The starting design is an antibody Fv modelled against an SCP2 domain-containing protein from Triparma laevis, possibly just one domain of it. Every structure and binding effect here is a computed best guess, and none has been measured.

Target: MAQQLTTEEIFQHIEETVKSTPGLKKKFPGILVLKVSDSESSLTIDVPKLTTSRTPHPKPNLTITLSSSILLKIFNGTLKPQAAFMKKLIKIEGRLGLAMKFQGIVGEVRKRLKSRL

Starting design: VH: DVQLQESGPSLVKPSQTLSLTCSVTGDSITSDPWSWIRKFPGNRLEYMGFVAIDGGSYYNPSLKSRISITRDTSKNQYYLDLNSVTTEDTATYYCANPPRDYWGQGTLVTVSA VL: DIVLTQSPATLSVTPGNSVSLSCRASQSINRGLHWYQQKSHESPRLLIKYASERASGIPSRFSGSGSGTDFTLSINSVETEDFGMYFCQQGYGNPRTFGGGTKLEIK

In silico complex, binder last:
Amino acid sequence: MAQQLTTEEIFQHIEETVKSTPGLKKKFPGILVLKVSDSESSLTIDVPKLTTSRTPHPKPNLTITLSSSILLKIFNGTLKPQAAFMKKLIKIEGRLGLAMKFQGIVGEVRKRLKSRL
Amino acid sequence: DVQLQESGPSLVKPSQTLSLTCSVTGDSITSDPWSWIRKFPGNRLEYMGFVAIDGGSYYNPSLKSRISITRDTSKNQYYLDLNSVTTEDTATYYCANPPRDYWGQGTLVTVSA
Amino acid sequence: DIVLTQSPATLSVTPGNSVSLSCRASQSINRGLHWYQQKSHESPRLLIKYASERASGIPSRFSGSGSGTDFTLSINSVETEDFGMYFCQQGYGNPRTFGGGTKLEIK
């Protein structure tokens, strides 16, 4: 049976990418919290500091809430973040200008995933 | 400040349903997942399950046939129902959001004839 | 289920000395291991998250280390307020599980 990336594995790839990609500061200048709507999982991505935490930040610039399946589709490339937003598959709270830049994080994570294949 | 408070009976007879309420103040119950955890005599902890942000419920497989966790967003409360209890269900029950370190004070429920 | 085995079951220590508590997972959980303290008649208190990240307000004498299957909680210069139960907990797999606990008591 083929295995799919789990939420935990996706979060680990994001953490590795944030640590290794200083250029993200230009693409997403803010603090993002990802909340997984069908699990206990969340991830804080503090791009200005290039750090992450599994505790939700108390004052993020942007919060994105999405299911584990939508998270997978976005990060495996079968669903674009813009399409997910237009189809109401993700919930966005906070600075809408930063929401349009979420693709920048997704792109860098996917680039890293491809280079490991 | 976020506060969690358990309420419900302290004594339940075998074969009955244990029903507990967690009242949450200081945060919206729809913004985070919320869990039930119990501590048996002898200091063993068990993670029972949680209600997710989307309102879905997820249970420890050891309890799946007996447990229900639900919420009422208008009251900002969530609930534990544990069916068909036995003396082995005697424990201190906590409502919690462990990643945020939010815990109720705990309520001892004794299952006894 | 992912089993967490804590050792020793009981540690007797004189205040001022240092101790280490062990938690071993039945399979790799990467860094998905958390440590809680629970004193008598109190709720659990988060000490360490993700193997080594100290929770807010936790004194620096507490530290965590490890990855994969073998994890350690260290308490440097134990104080009288530190006596009680210590639990590890994994949030990597479903269901979440706790270790059996280590009781830290005065020698």

Numbering runs sequentially along each chain. Antibody residues are marked VH or VL, and unmarked ones belong to the target.

CDR-H2 lies along the target's S37–E40 loop, where VH I53 and VH D54 bond backbone to backbone with S37. E40 is surrounded by VH P33, VH S35, VH Y47, VH F50 and VL R96. Further out, VL Y50 meets R54 and VL Y92 meets the helix at E8. Each design edits the parent, meaning the best design so far.

## VH 98 and VL 95

What do VH P98->L and VL P95->L do to predicted affinity? They raise it sharply, and this design becomes the parent.

Neither proline has a steady target contact. VH L98 only grazes E40, and VL L95 makes no lasting contact. VH P99 now rests against E40, while VH S35 loses its hydrogen bond to it. Removing prolines may let the CDR3 loops settle better, but neither edit can be credited alone.

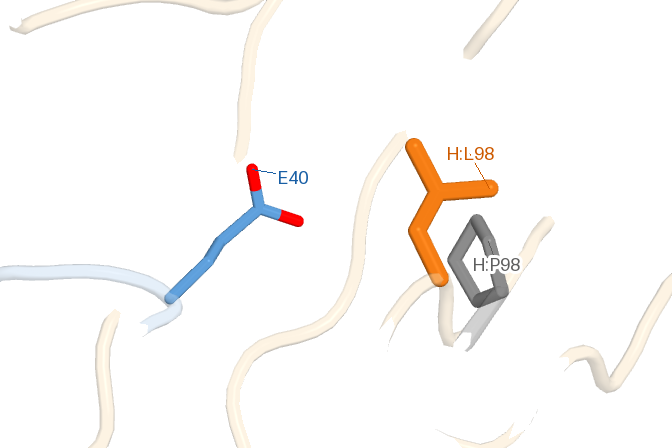
VH P98->L near E40, with the old side chain gray, the new one orange and the target blue, as in all the close-ups. These views use one predicted model apiece and draw its polar contacts as dashes; the text goes by what most predictions agree on, which may be fewer bonds.

## VH 53 and VL 50

Is binding lost with VH I53->V and VL Y50->H? Yes, it is predicted to decline.

Valine keeps the backbone bond to S37 but no longer reaches K35. Histidine touches and hydrogen-bonds to R54 just as tyrosine does. The shorter VH side chain is a plausible cause, though the pairing leaves that open.

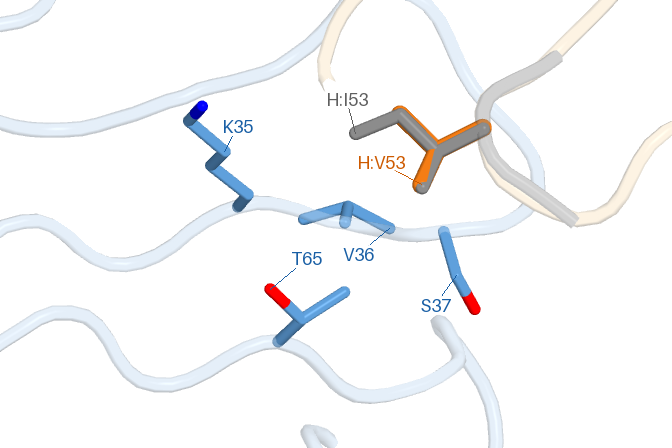
VH I53->V with K35, V36, S37 and T65.

## VL 91

Is the VL G91->Y design expected to keep, gain or lose binding? It is likely to gain, and the edit carries forward.

Glycine has no steady contact, whereas tyrosine lies against R54, and aromatic rings suit arginine's flat, charged end. VH P99 also gains contact with P56, VL N30 with Q12, and VL K49 hydrogen-bonds to S53. The ring probably fills unused space.

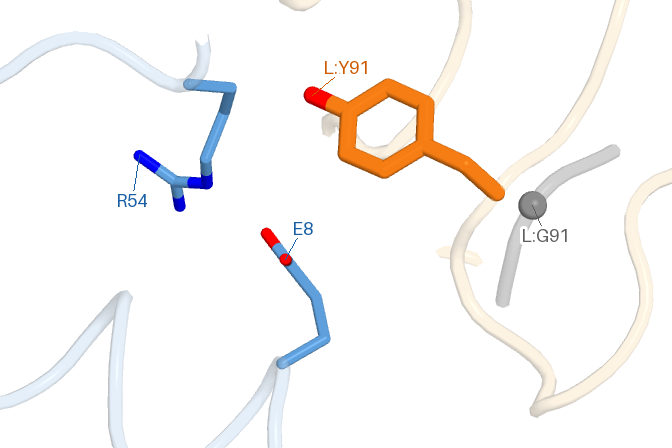
VL G91->Y with E8 and R54.

## VH 33

Would swapping the parent for the VH P33->N design improve our hit? No, the prediction is a large setback.

Asparagine still touches E40 and adds a hydrogen bond to its backbone. However, the salt bridge from VH D32 to K35 goes, as do contacts with T65 and P56. Proline's rigidity may hold CDR-H1 in a useful shape.

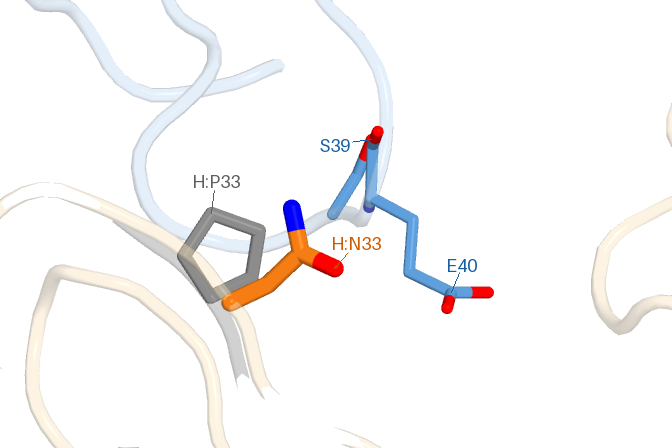
VH P33->N with S39 and E40.

## VH 31 and VH 100

Which way does predicted binding move with VH S31->N and VH R100->Y? Downward.

VH N31 keeps the backbone bond to K35 and adds a hydrogen bond to K91. Tyrosine retains the P56 contact and removes a positive charge near K35. Both look helpful locally, but VL loses its contacts with Q12 and E15, which may outweigh them.

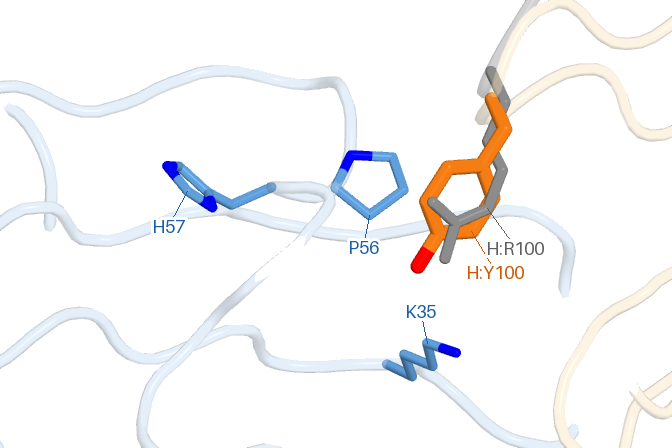
VH R100->Y with K35, P56 and H57.

## VH 33 and VH 53

VH P33->L with VH I53->D: keep or toss? Toss, since predicted binding is far worse.

The complex cannot be placed reliably, so the new contacts are unknown. In the parent, proline touches E40 and isoleucine rests on K35, S37 and T65. Losing the proline could loosen CDR-H1, and aspartate brings negative charge near an acidic loop. Either edit could be responsible.

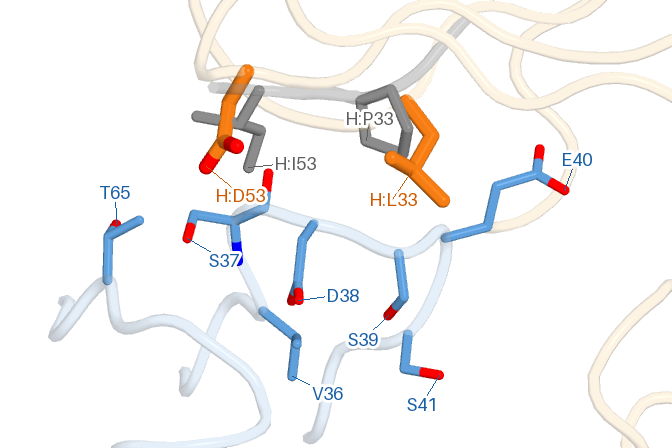
VH I53->D and VH P33->L laid onto the parent's pose, with V36 through S41 and T65.

## VH 50

What does VH F50->I do to predicted affinity? It reduces it.

Isoleucine touches S39 and E40, as phenylalanine does. VL Y91 gains contact with E40, but links to P56, Q12 and S53 disappear. A broad ring may seat the loop better than a branched side chain.

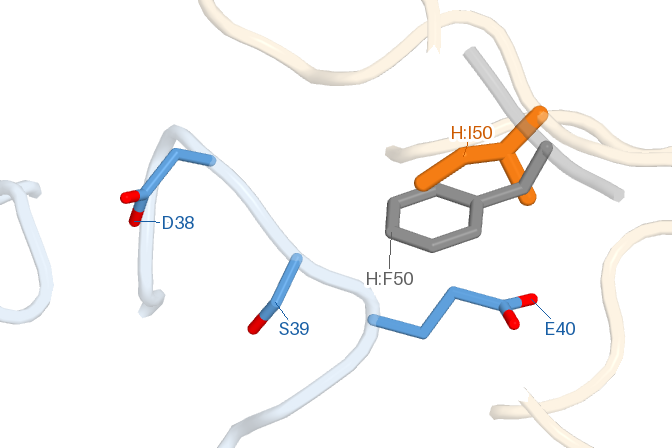
VH F50->I with D38, S39 and E40.

## VL 96

Is binding lost with VL R96->Q? Yes, a steep decline is predicted.

Arginine lies against E40, forms a salt bridge with it and hydrogen-bonds to its backbone. Neutral glutamine offers only hydrogen bonding, and contacts with Q12 and E15 also go. An enclosed carboxylate probably needs a positive partner.

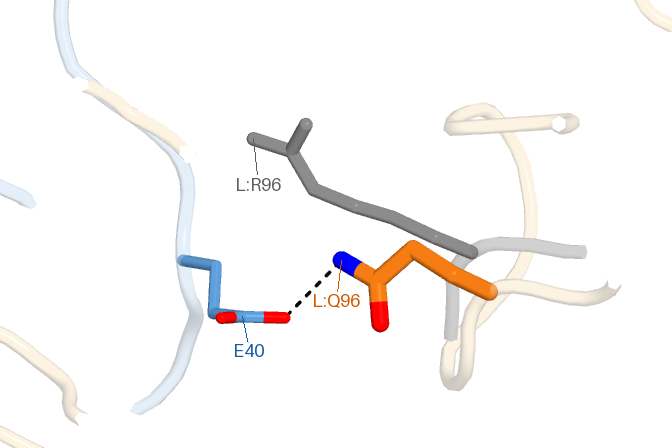
VL R96->Q with E40.

## VH 35

Should the VH S35->P design keep, gain or lose binding? It is likely to lose a great deal.

Both serine and proline merely brush E40, but VL R96 loses its bond to the E40 backbone. Proline lacks a backbone NH and fits strands poorly, so it may distort the floor of this pocket.

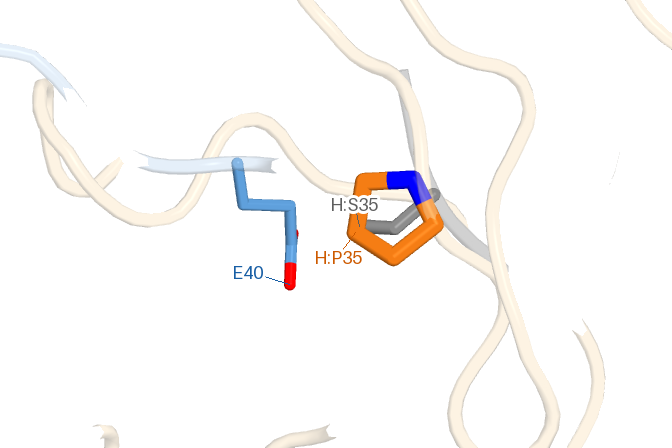
VH S35->P with E40.

## VH 52

Would the VH A52->N design improve on the parent? No, it is modelled as a major setback.

Alanine sits against D38. Asparagine instead hydrogen-bonds to the S37 backbone, while VH I53 and VH D54 lose their backbone bonds there. The VH D32 bridge to K35 breaks too. The amide seems to compete with the backbone pairing, and new VL Y91 bonds to E40 and S41 do not compensate.

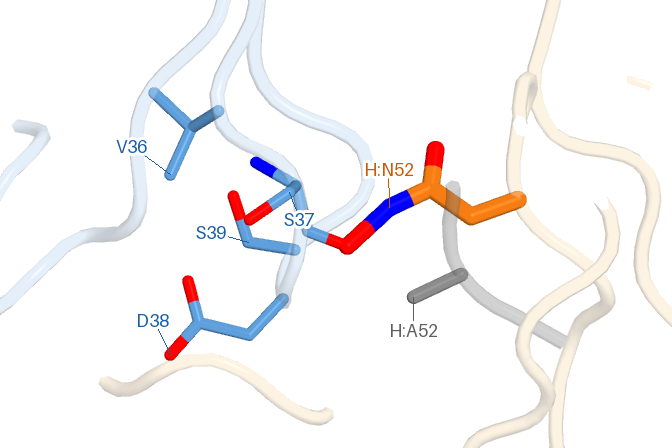
VH A52->N with V36 through S39.

## VH 31 and VL 91

Which way does predicted binding move with VH S31->Y and VL Y91->W? It moves down.

VH Y31 retains the backbone bond to K35. Tryptophan leaves R54 for E40 and S41, and VL contacts with Q12, S53 and E15 vanish. The larger ring may fit poorly, but the VH edit could also contribute.

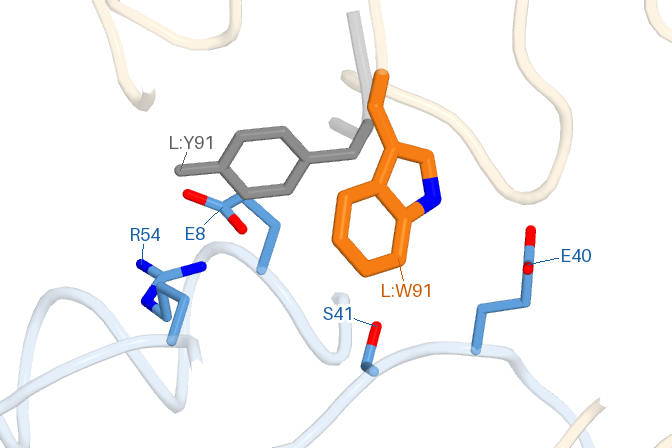
VL Y91->W with E8, E40, S41 and R54.

## VH 52 again

VH A52->M: keep or toss? Either, as predicted binding is about the same, so the parent stays.

Methionine touches D38 as alanine does. VL gains bonds to the D38 and E40 backbone but gives up others, including one to E15. This suggests that asparagine's trouble is its polar amide more than its size.

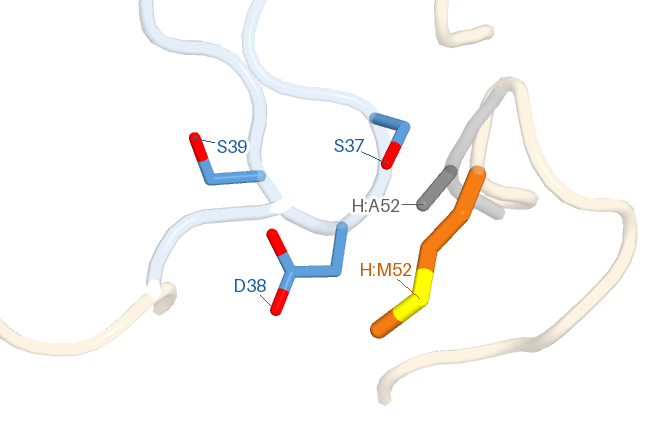
VH A52->M with S37, D38 and S39.

## VH 50 again

What does VH F50->H do to predicted affinity? It lowers it.

Histidine keeps the E40 contact but loses S39. VH Y47 no longer rests on E40, and VL R31 comes close to the like-charged R54. Given the isoleucine result, this position seems to want both a ring and a large nonpolar surface.

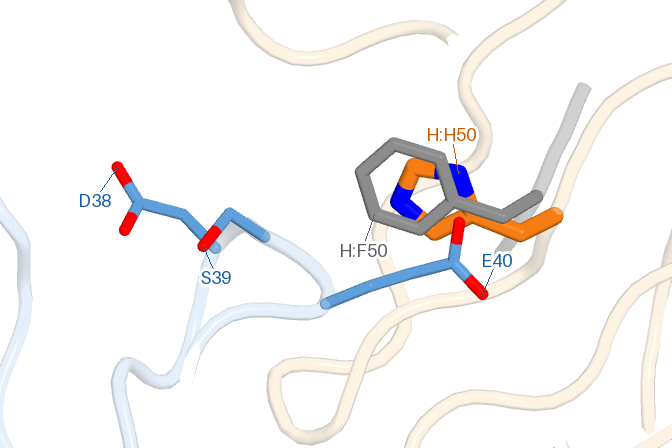
VH F50->H with D38, S39 and E40.

## VL 96 again

Is binding lost with VL R96->S? Yes, it is expected to fall sharply.

Serine hardly reaches E40, so the salt bridge and backbone bond disappear, along with links to S53 and E15. As with glutamine, hydrogen-bonding ability seems no substitute for arginine's charge and reach.

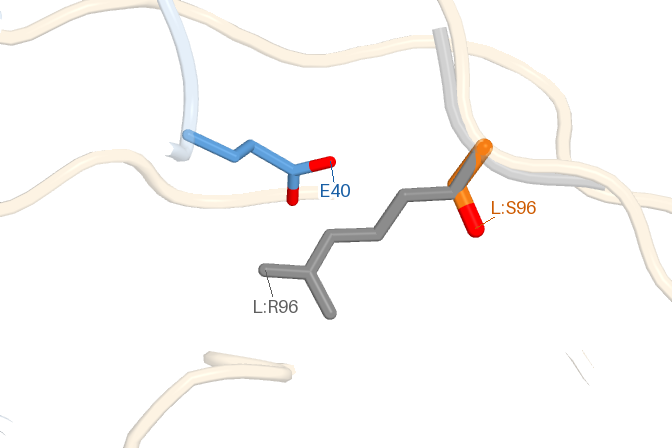
VL R96->S with E40.

## VL 92

Is the VL Y92->H design expected to keep, gain or lose binding? It is likely to keep it, and the parent stays.

Tyrosine lies against E8 and E9 and hydrogen-bonds to E9, while histidine only skims E8. These contacts apparently add little, perhaps because water serves the glutamates equally well.

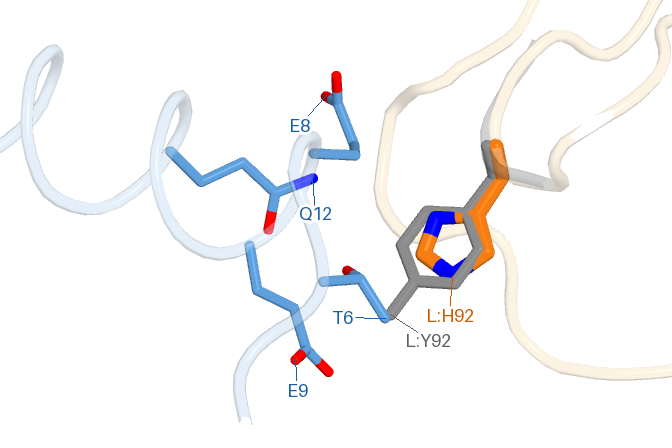
VL Y92->H with T6, E8, E9 and Q12.

## VH 53 again

Would the VH I53->Y design improve our hit? No, a large setback is predicted.

Tyrosine still touches K35 and bonds to S42, but it gives up T65 and the backbone pairing with S37. The pose shifts, and VH loses its polar links to K35 and the VH A52 contact with D38. New contacts with T55, E8 and E9 do not make up for this. The ring is probably too bulky here.

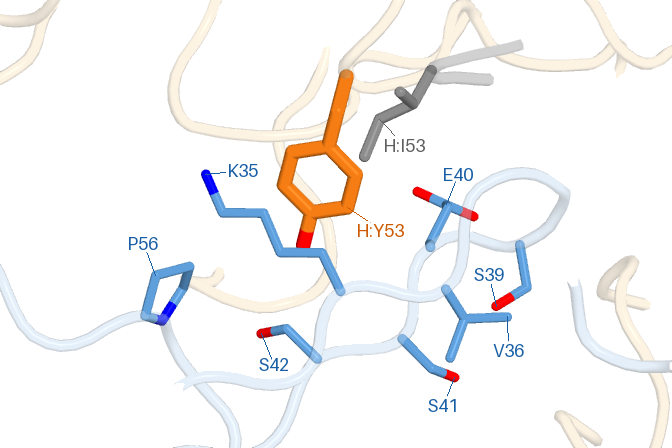
VH I53->Y with K35, V36, S39 through S42 and P56.

## VL 92 again

Which way does predicted binding move with VL Y92->T? It stays essentially flat, and the parent remains.

Threonine gives up E9 and only grazes E8. VL Y91 gains bonds to E40 and S41, while contacts with Q12 and E15 lapse. As with histidine, the tyrosine appears dispensable.

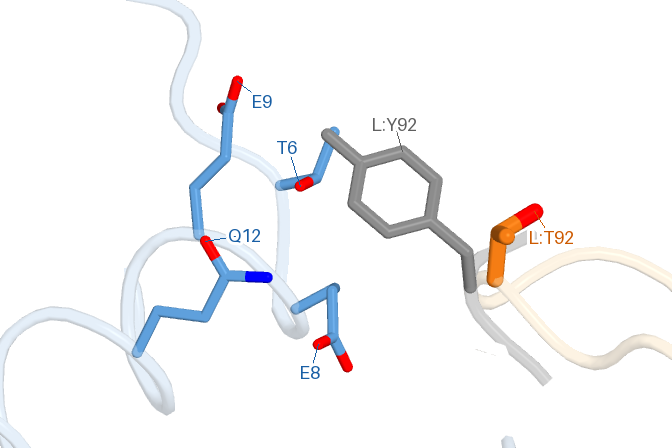
VL Y92->T with T6, E8, E9 and Q12.

## VL 50

VL Y50->T: keep or toss? Keep, because predicted binding improves, making this the parent.

Tyrosine lies against E15 and R54 and hydrogen-bonds to E15. Threonine only brushes R54, while VL Y91 gains contact with E8. The contacts do not readily explain the gain, though a smaller side chain may relieve crowding around R54.

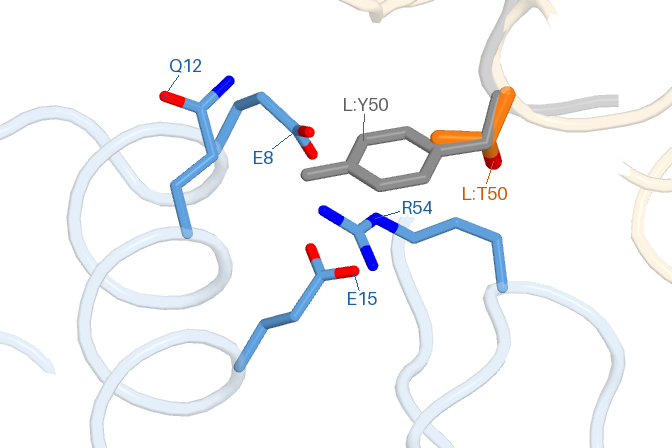
VL Y50->T with E8, Q12, E15 and R54.

## The best design

The best design carries VH P98->L, VL P95->L, VL G91->Y and VL Y50->T. Its interface is modelled with confidence, and its predicted binding is far better than the starting design's.

Final design: VH: DVQLQESGPSLVKPSQTLSLTCSVTGDSITSDPWSWIRKFPGNRLEYMGFVAIDGGSYYNPSLKSRISITRDTSKNQYYLDLNSVTTEDTATYYCANLPRDYWGQGTLVTVSA VL: DIVLTQSPATLSVTPGNSVSLSCRASQSINRGLHWYQQKSHESPRLLIKTASERASGIPSRFSGSGSGTDFTLSINSVETEDFGMYFCQQYYGNLRTFGGGTKLEIK

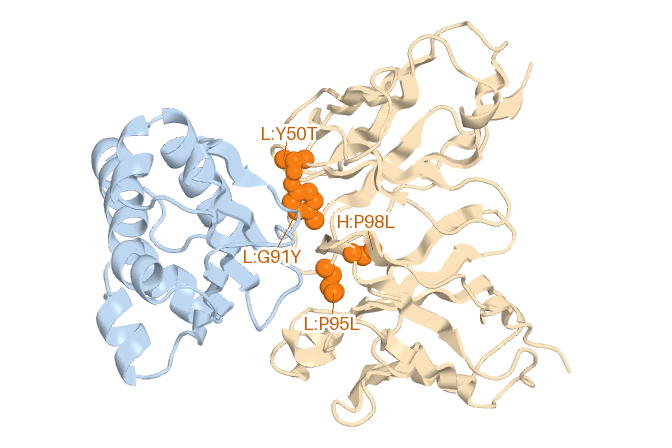
The whole final complex, with the target pale blue, the antibody pale orange and the side chains changed from the start as orange spheres.

## What this target wants

The predictions favor a firm hold on the S37–E40 loop. E40 wants the long, positive side chain of VL R96, with rigid VH P33 and aromatic VH F50 beside it. S37 wants backbone pairing with CDR-H2, supported by a medium-sized hydrophobic residue at VH 53 and a nonpolar one, alanine or methionine, at VH 52.

Around R54, they favor tyrosine at VL 91 and the smaller threonine at VL 50. Leucines at VH 98 and VL 95 are favored as a pair, while VL 92 tolerates histidine or threonine.

They argue against a neutral residue at VL 96, proline at VH 35, asparagine at VH 33 or VH 52, and a bulky ring at VH 53. A new hydrogen bond is a poor trade when it disturbs the hold on K35, S37 or E40.